# Side-chain replacements in a minibinder against a DUF3907 family protein

The target was a DUF3907 family protein from Priestia.

Target sequence: MQEHAVQKQVEFAQTKLSVIEQKLQHYLNYTNITVLEREGKEKEEYPLLLSDLRRLSVHCLEAKEACTMFLTTKAVPSAQAQQLLKRIYQRCVLEFFNPKNDLWYENSRASYTGSDAIHFRFEAPNSVHVLFRNIEEPFLSLQEELQMYEKNYFAN

Starting minibinder: MNLDSIRGYSPEEKREVVKELIEFTEFVLDFFASQGGDDGASAMPDENKAVLRRSLDLAAEISENFDPDDREIFLSAVERLRRRLQ

Modelled complex:
Amino acid sequence: MQEHAVQKQVEFAQTKLSVIEQKLQHYLNYTNITVLEREGKEKEEYPLLLSDLRRLSVHCLEAKEACTMFLTTKAVPSAQAQQLLKRIYQRCVLEFFNPKNDLWYENSRASYTGSDAIHFRFEAPNSVHVLFRNIEEPFLSLQEELQMYEKNYFAN
Amino acid sequence: MNLDSIRGYSPEEKREVVKELIEFTEFVLDFFASQGGDDGASAMPDENKAVLRRSLDLAAEISENFDPDDREIFLSAVERLRRRLQ
Repeated sequence: MQEHAVQKQVEFAQTKLSVIEQKLQHYLNYTNITVLEREGKEKEEYPLLLSDLRRLSVHCLEAKEACTMFLTTKAVPSAQAQQLLKRIYQRCVLEFFNPKNDLWYENSRASYTGSDAIHFRFEAPNSVHVLFRNIEEPFLSLQEELQMYEKNYFAN
Repeated sequence: MNLDSIRGYSPEEKREVVKELIEFTEFVLDFFASQGGDDGASAMPDENKAVLRRSLDLAAEISENFDPDDREIFLSAVERLRRRLQ
């Protein structure tokens, strides 16, 4: 019954993860601590920022690759596709909105447009703000589409 | 992902990349094993196997520079997964 809907979710996720991964990889290829210190001031947050972005980039890349493999496989069982979607929610979406080093956090406003979804806990250089404006909308779209896979509670 | 794209990563970040490559490979193999009833590789298209082999090769390349304890743990895991891929 839900097989068509779950496959559409994997297609949706693959598309959004492709945008996210491309933006993260491009940024990380041209950005290191030296670049950030030249753009802004020296900050102890920069290694932790790059660590969180690098982890997110790896998770999103692997998730995108898994989506591609699942979509090229005929007869993908809904249960396996749901396992993939749950993994994407936990490792990509939740980690973006709840970063390990707590350098930023999600605005709780449901009505914002896809900018200002994230507040930084430190004065981040402009290139970081530009990056986040480019990836916020795809992450928000994934959050909305996959929110049924949130593991924080048992179905009431 | 390749060795050049992670050259500037810290040792801890490189260990995390290796863990992720191993976990990704195992996740995909377990998925195909549930469909085929065997070790997973026999049910998997050759292009998917090639992607997984490249991931394991990258994990092994990164692990060569780890301290001996980490190197042994990660290379052992890579070899175990290589056997599942044939």

All structures and outcomes here were computed rather than measured, so every statement about binding is a prediction from a modeled interface.

## Step 1: Asn48→Ser

Replacing Asn48, in the binder's second helix, ranked worse than the starting design, which remained the reference. Both side chains touched target Met69, but elsewhere binder Met1 lost contact with target Val58. The shorter serine may have filled the space beside Met69 less well.

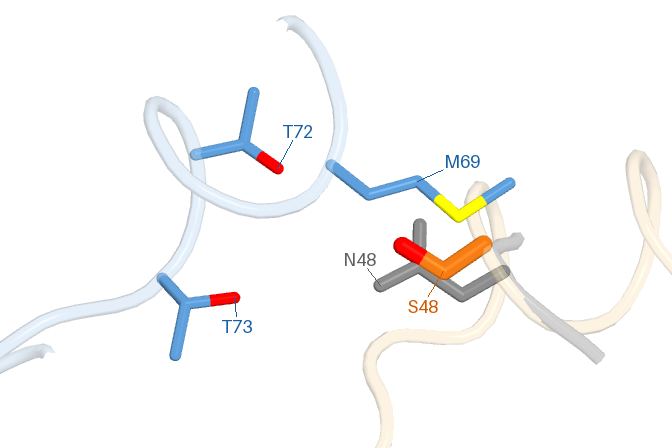
Asn48→Ser near target Met69, Thr72 and Thr73, with the old side chain gray, the new one orange and target residues blue. Each close-up shows one of several predicted models, with close polar atoms joined by dashes; the text counts only contacts that most of the models share.

## Step 2: Glu23→Asp

In the binder's first helix, Glu23→Asp was predicted to be neutral and was not kept. Glutamate had only grazed target Arg87 and Arg91, and aspartate still grazed Arg87. Shortening such a lightly engaged side chain while preserving its charge apparently cost little.

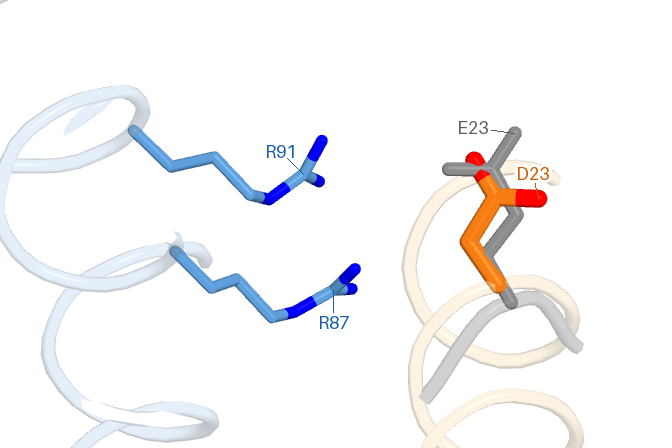
Glu23→Asp with target Arg87 and Arg91.

## Step 3: Phe32→Val

Phe32→Val, later in the same helix, ranked about level with the reference and was set aside. The ring had rested against target Thr73, whereas valine found no stable partner. Binder Asn48 meanwhile gained a hydrogen bond to target Thr72, so either the ring contributed little or that bond compensated.

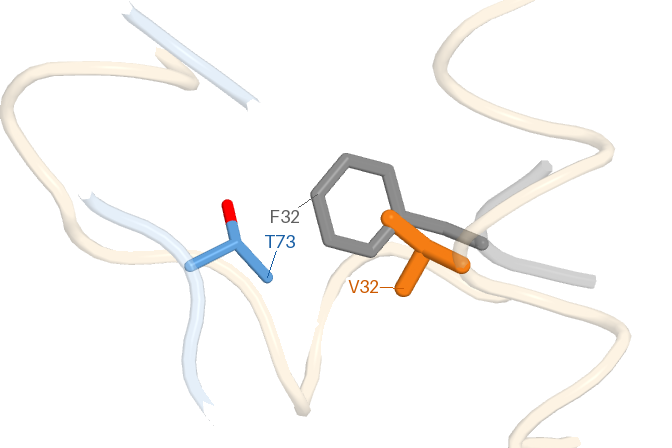
Phe32→Val beside target Thr73.

## Step 4: Leu21→Ile

The calculation favored Leu21→Ile in the first helix, and this design became the reference. Leu21 had made a backbone hydrogen bond to target Glu62, which isoleucine merely brushed.

The gains lay nearby. Binder Glu16 formed a hydrogen bond to target His59, and binder Val17 met target Val58. Binder Glu20 now lay against target Glu62 without the earlier close approach of their negative charges, although binder Phe24 lost contact with target Glu65. Branching nearer the backbone may have subtly reseated the helix, improving its neighbors' fit.

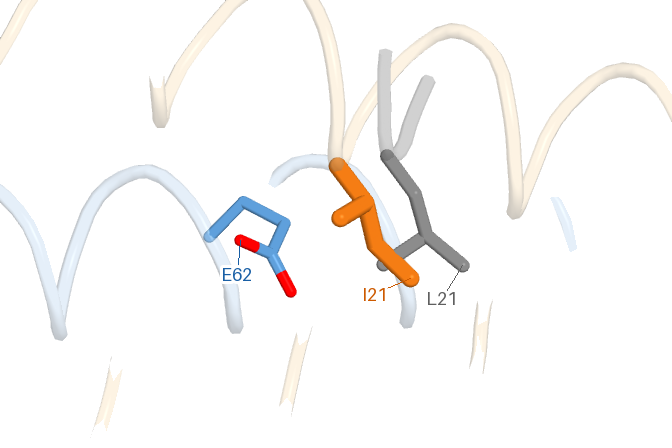
Leu21→Ile beside target Glu62.

## Step 5: Glu13→Leu

Glu13→Leu, early in the first helix, was predicted to impair binding and was dropped. Glutamate had formed a hydrogen bond with target Ser51 and a salt bridge with target Arg54. Leucine lay against target Arg54 and Arg55 but could make neither polar interaction. Nonpolar contact seemed a poor substitute for a complementary charge.

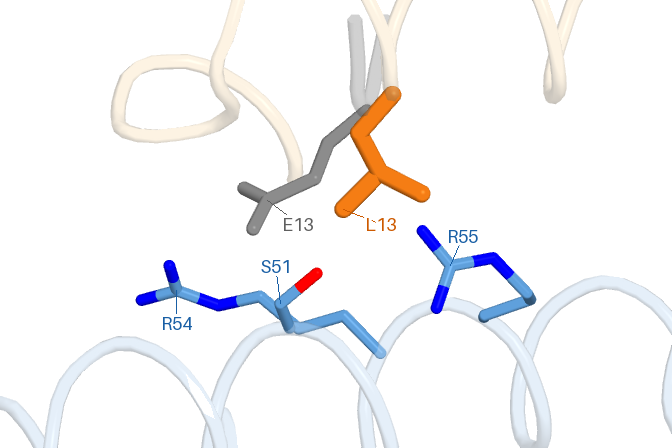
Glu13→Leu with target Ser51, Arg54 and Arg55.

## Step 6: Tyr9→Leu

Tyr9→Leu, in the loop before the first helix, ranked far worse, so tyrosine stayed. Both residues contacted target Arg54, but with leucine the salt bridge from binder Glu13 to that arginine disappeared. Binder Glu16 also lost its contact with target Arg55 and its hydrogen bond to target His59. An aromatic ring can stack against arginine's flat, charged end, and tyrosine may thereby have steadied the surrounding polar network.

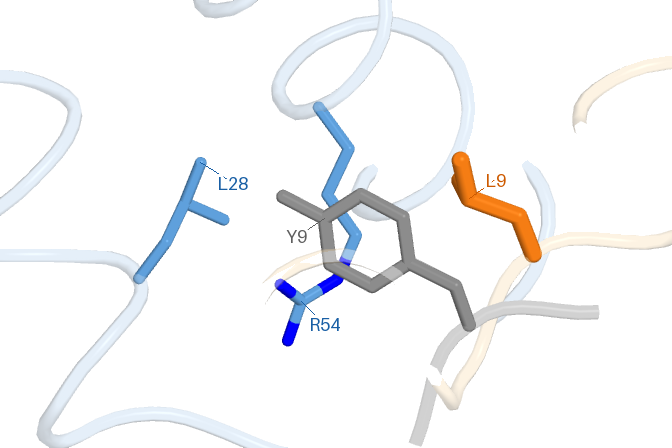
Tyr9→Leu with target Leu28 and Arg54.

## Step 7: Phe24→Met

Phe24→Met, midway along the first helix, was predicted to be beneficial and joined Ile21 in the new reference. Methionine touched the same target residues as phenylalanine: Glu62, Ala63, Ala66 and Arg87. Binder Glu20 gained a salt bridge to target Arg87, while binder Glu23 lost one to target Arg91. Removing the rigid ring may have let these charged side chains settle more favorably.

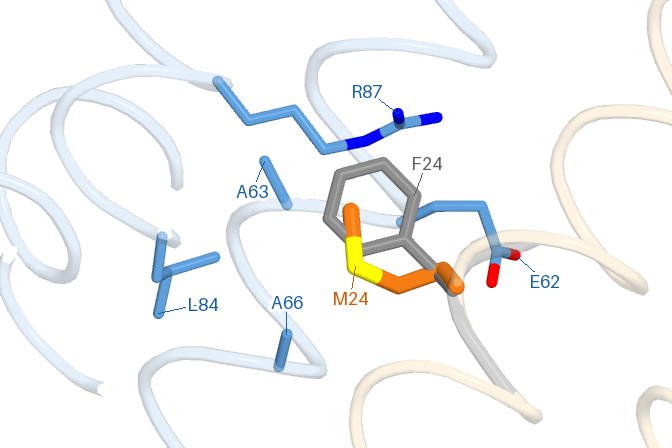
Phe24→Met among target Glu62, Ala63, Ala66, Leu84 and Arg87.

## Step 8: Glu13→Ala

The calculation disfavored Glu13→Ala, and the reference stood. Alanine had no lasting target contact, giving up glutamate's contact with target Ser51 and salt bridge to target Arg54. Since leucine had also fared worse here, the missing carboxylate was a likelier cause than size alone.

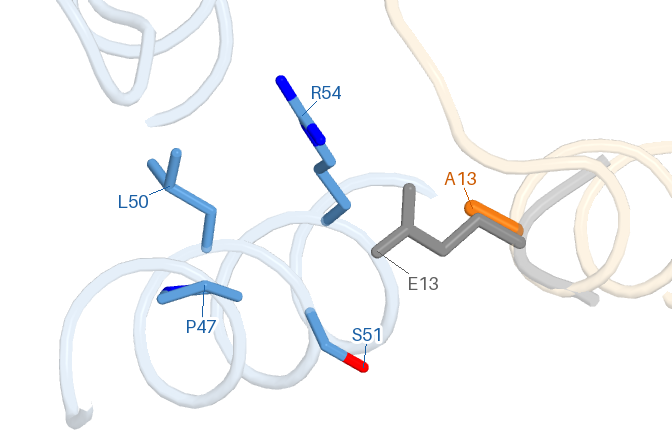
Glu13→Ala with target Pro47, Leu50, Ser51 and Arg54.

## Step 9: Leu52→Met

Leu52→Met in the second helix made no appreciable difference to the ranking and was not adopted. Either side chain leaned on target Met69, suggesting that two hydrophobic residues of similar size served this contact equally well.

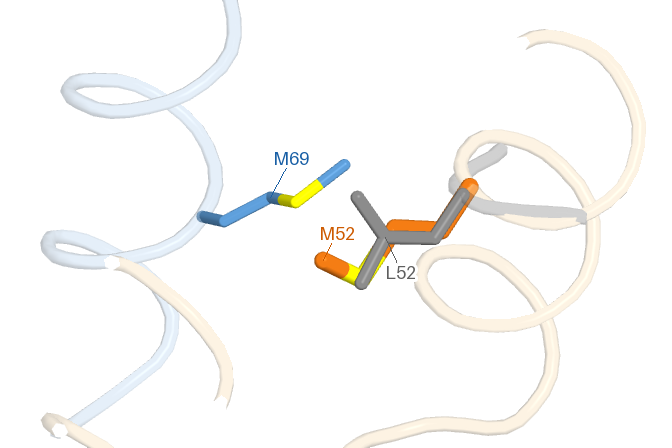
Leu52→Met beside target Met69.

## Step 10: Glu20→Trp

Glu20→Trp in the first helix was predicted to be strongly deleterious and was discarded. Glutamate had touched target Val58, His59 and Glu62 while forming salt bridges to target Arg87 and Arg91. Tryptophan kept the first group of contacts, touched Arg91 and hydrogen-bonded to the target backbone at Val58 and His59, but the salt bridges were gone.

Binder Met24 also lost contact with target Ala63, Ala66 and Arg87. A salt bridge from binder Glu23 to target Arg91 and a contact between binder Phe27 and target Arg87 did not make up the difference. The bulky, uncharged ring probably both removed favorable charge pairing and crowded its neighbor.

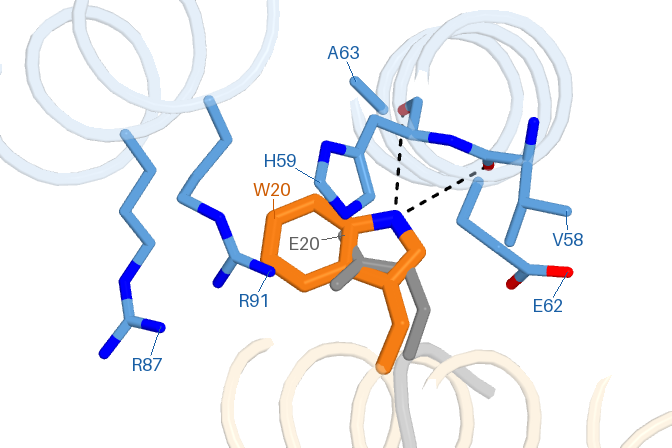
Glu20→Trp among target Val58, His59, Glu62, Ala63, Arg87 and Arg91.

## Step 11: Phe27→Tyr

With Phe27→Tyr in the first helix, predicted binding was essentially unchanged, and phenylalanine stayed. Both rings lay against target Phe70, Gln83 and Leu84, and tyrosine added hydrogen bonds to the target backbone at Gln80 and Leu84. Those bonds may only have repaid the cost of taking a hydroxyl out of water.

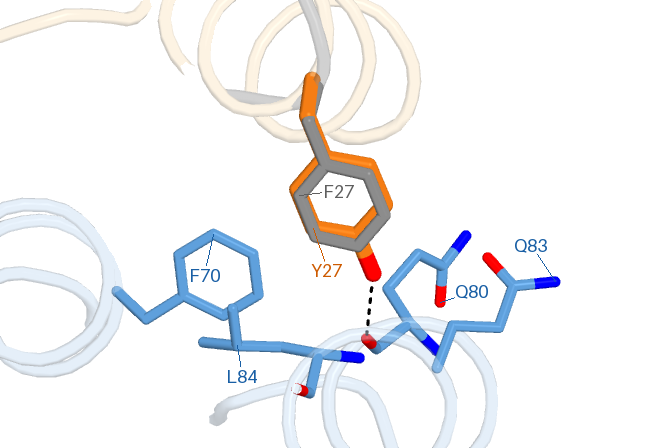
Phe27→Tyr with target Phe70, Gln80, Gln83 and Leu84.

## Step 12: Pro45→His

Pro45→His, in the loop before the second helix, was neutral in the calculation and was not carried forward. Both residues only skimmed target Thr72, consistent with a peripheral position.

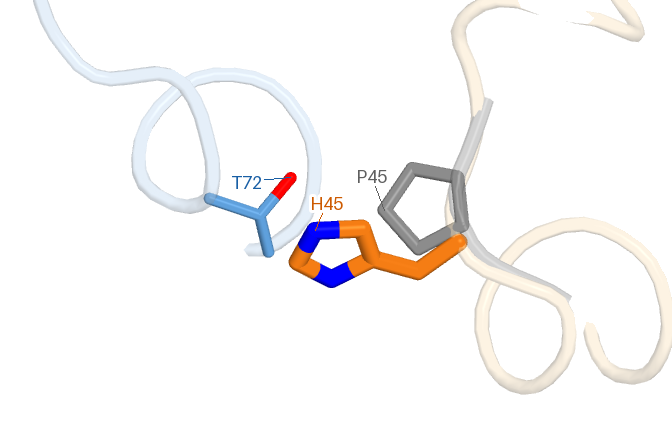
Pro45→His near target Thr72.

## Step 13: Asn48→Asp

Asn48→Asp ranked alongside the reference without displacing it. Aspartate preserved both the contact with target Met69 and the hydrogen bond that asparagine now made to target Thr72. Together with the earlier serine result, this suggested that size and shape mattered more here than charge.

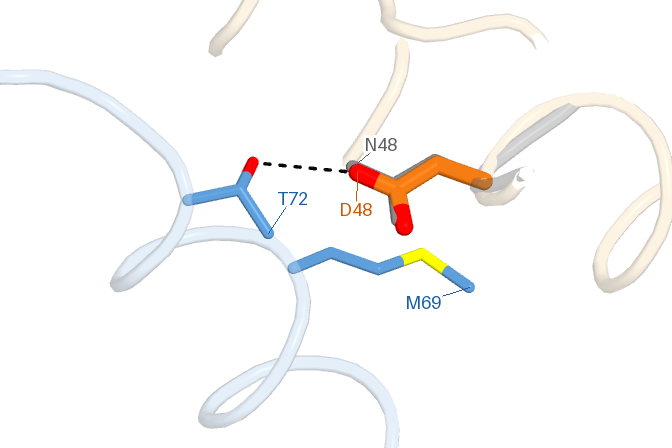
Asn48→Asp with target Met69 and Thr72.

## Step 14: Phe31→Tyr

Late in the first helix, Phe31→Tyr was predicted neither to improve nor to impair binding, and was left out. Tyrosine retained contact with target Phe70, Thr73 and Gln80, adding a hydrogen bond to Thr73 but losing touch with target Pro77. The gain and loss may have canceled.

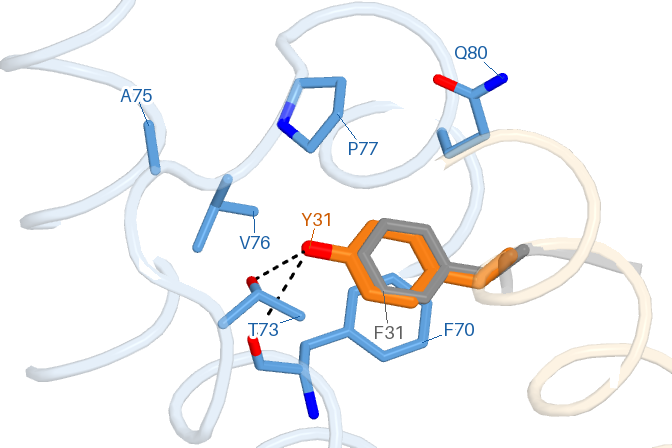
Phe31→Tyr among target Phe70, Thr73, Ala75, Val76, Pro77 and Gln80.

## Step 15: Ser55→Phe

Ser55→Phe in the second helix ranked worse, leaving the reference unchanged. Serine had scarcely reached target Glu62, while phenylalanine pressed against target Leu61 and Glu65. Binder Phe31 also gained contact with target Val76.

However, binder Glu16 lost its interactions with target Arg55, His59 and Arg91. Binder Glu20 took over the hydrogen bond to His59, but its charge again came close to that of target Glu62. The added bulk apparently shifted the binder, buying new contact at the expense of the polar network.

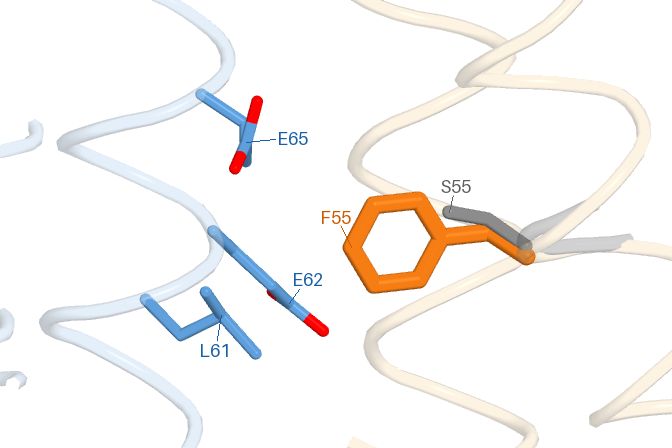
Ser55→Phe with target Leu61, Glu62 and Glu65.

## Step 16: Met24→Val

Met24→Val was predicted to be neutral, so methionine was retained. Valine still touched target Glu62 but no longer reached target Ala63, Ala66 or Arg87, while binder Phe31 gained contact with target Val76. The contacts did not readily explain this tolerance. Methionine's earlier advantage may have come more from removing the ring than from filling the site.

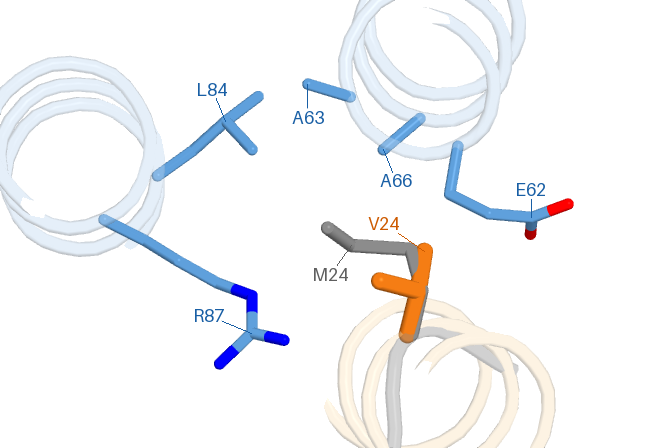
Met24→Val with target Glu62, Ala63, Ala66, Leu84 and Arg87.

## The final design

The best design came from step 7 and carried Leu21→Ile and Phe24→Met. It ranked far better than the start, and its interface was predicted with confidence.

Final minibinder: MNLDSIRGYSPEEKREVVKEIIEMTEFVLDFFASQGGDDGASAMPDENKAVLRRSLDLAAEISENFDPDDREIFLSAVERLRRRLQ

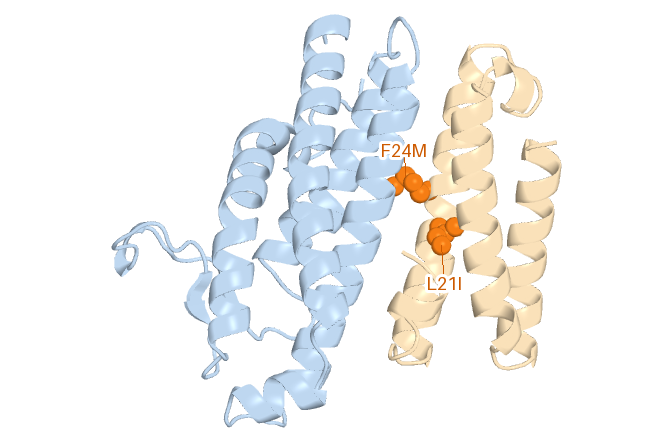
The final complex, with the target pale blue, the binder pale orange and side chains that differ from the start as orange spheres.

## What this target wants from a binder

The predictions favored acidic binder residues facing the target's arginines: Glu13 opposite Arg54, and Glu20 opposite Arg87 and Arg91. The binder's aromatic Tyr9 also mattered at target Arg54. Binder Glu16 was never replaced, but its links to target Arg55, His59 and Arg91 were disrupted in some lower-ranking designs.

Near target Glu62, the calculation preferred nonaromatic hydrophobic residues on the binder: isoleucine at 21 and methionine, or about equally valine, at 24. Binder positions 27 and 31 covered the surface around target Phe70 and accepted phenylalanine or tyrosine. Beside target Met69, asparagine or aspartate suited binder position 48, and leucine or methionine suited 52. Binder positions 23, 32 and 45 tolerated the replacements tried.

The predictions argued against removing the charge at binder position 13, losing the ring at 9, shrinking 48 to serine, or placing large rings at 20 or 55. Extra contacts and hydrogen bonds were not in themselves rewarded, and the calculation favored a fit that kept the charged network intact.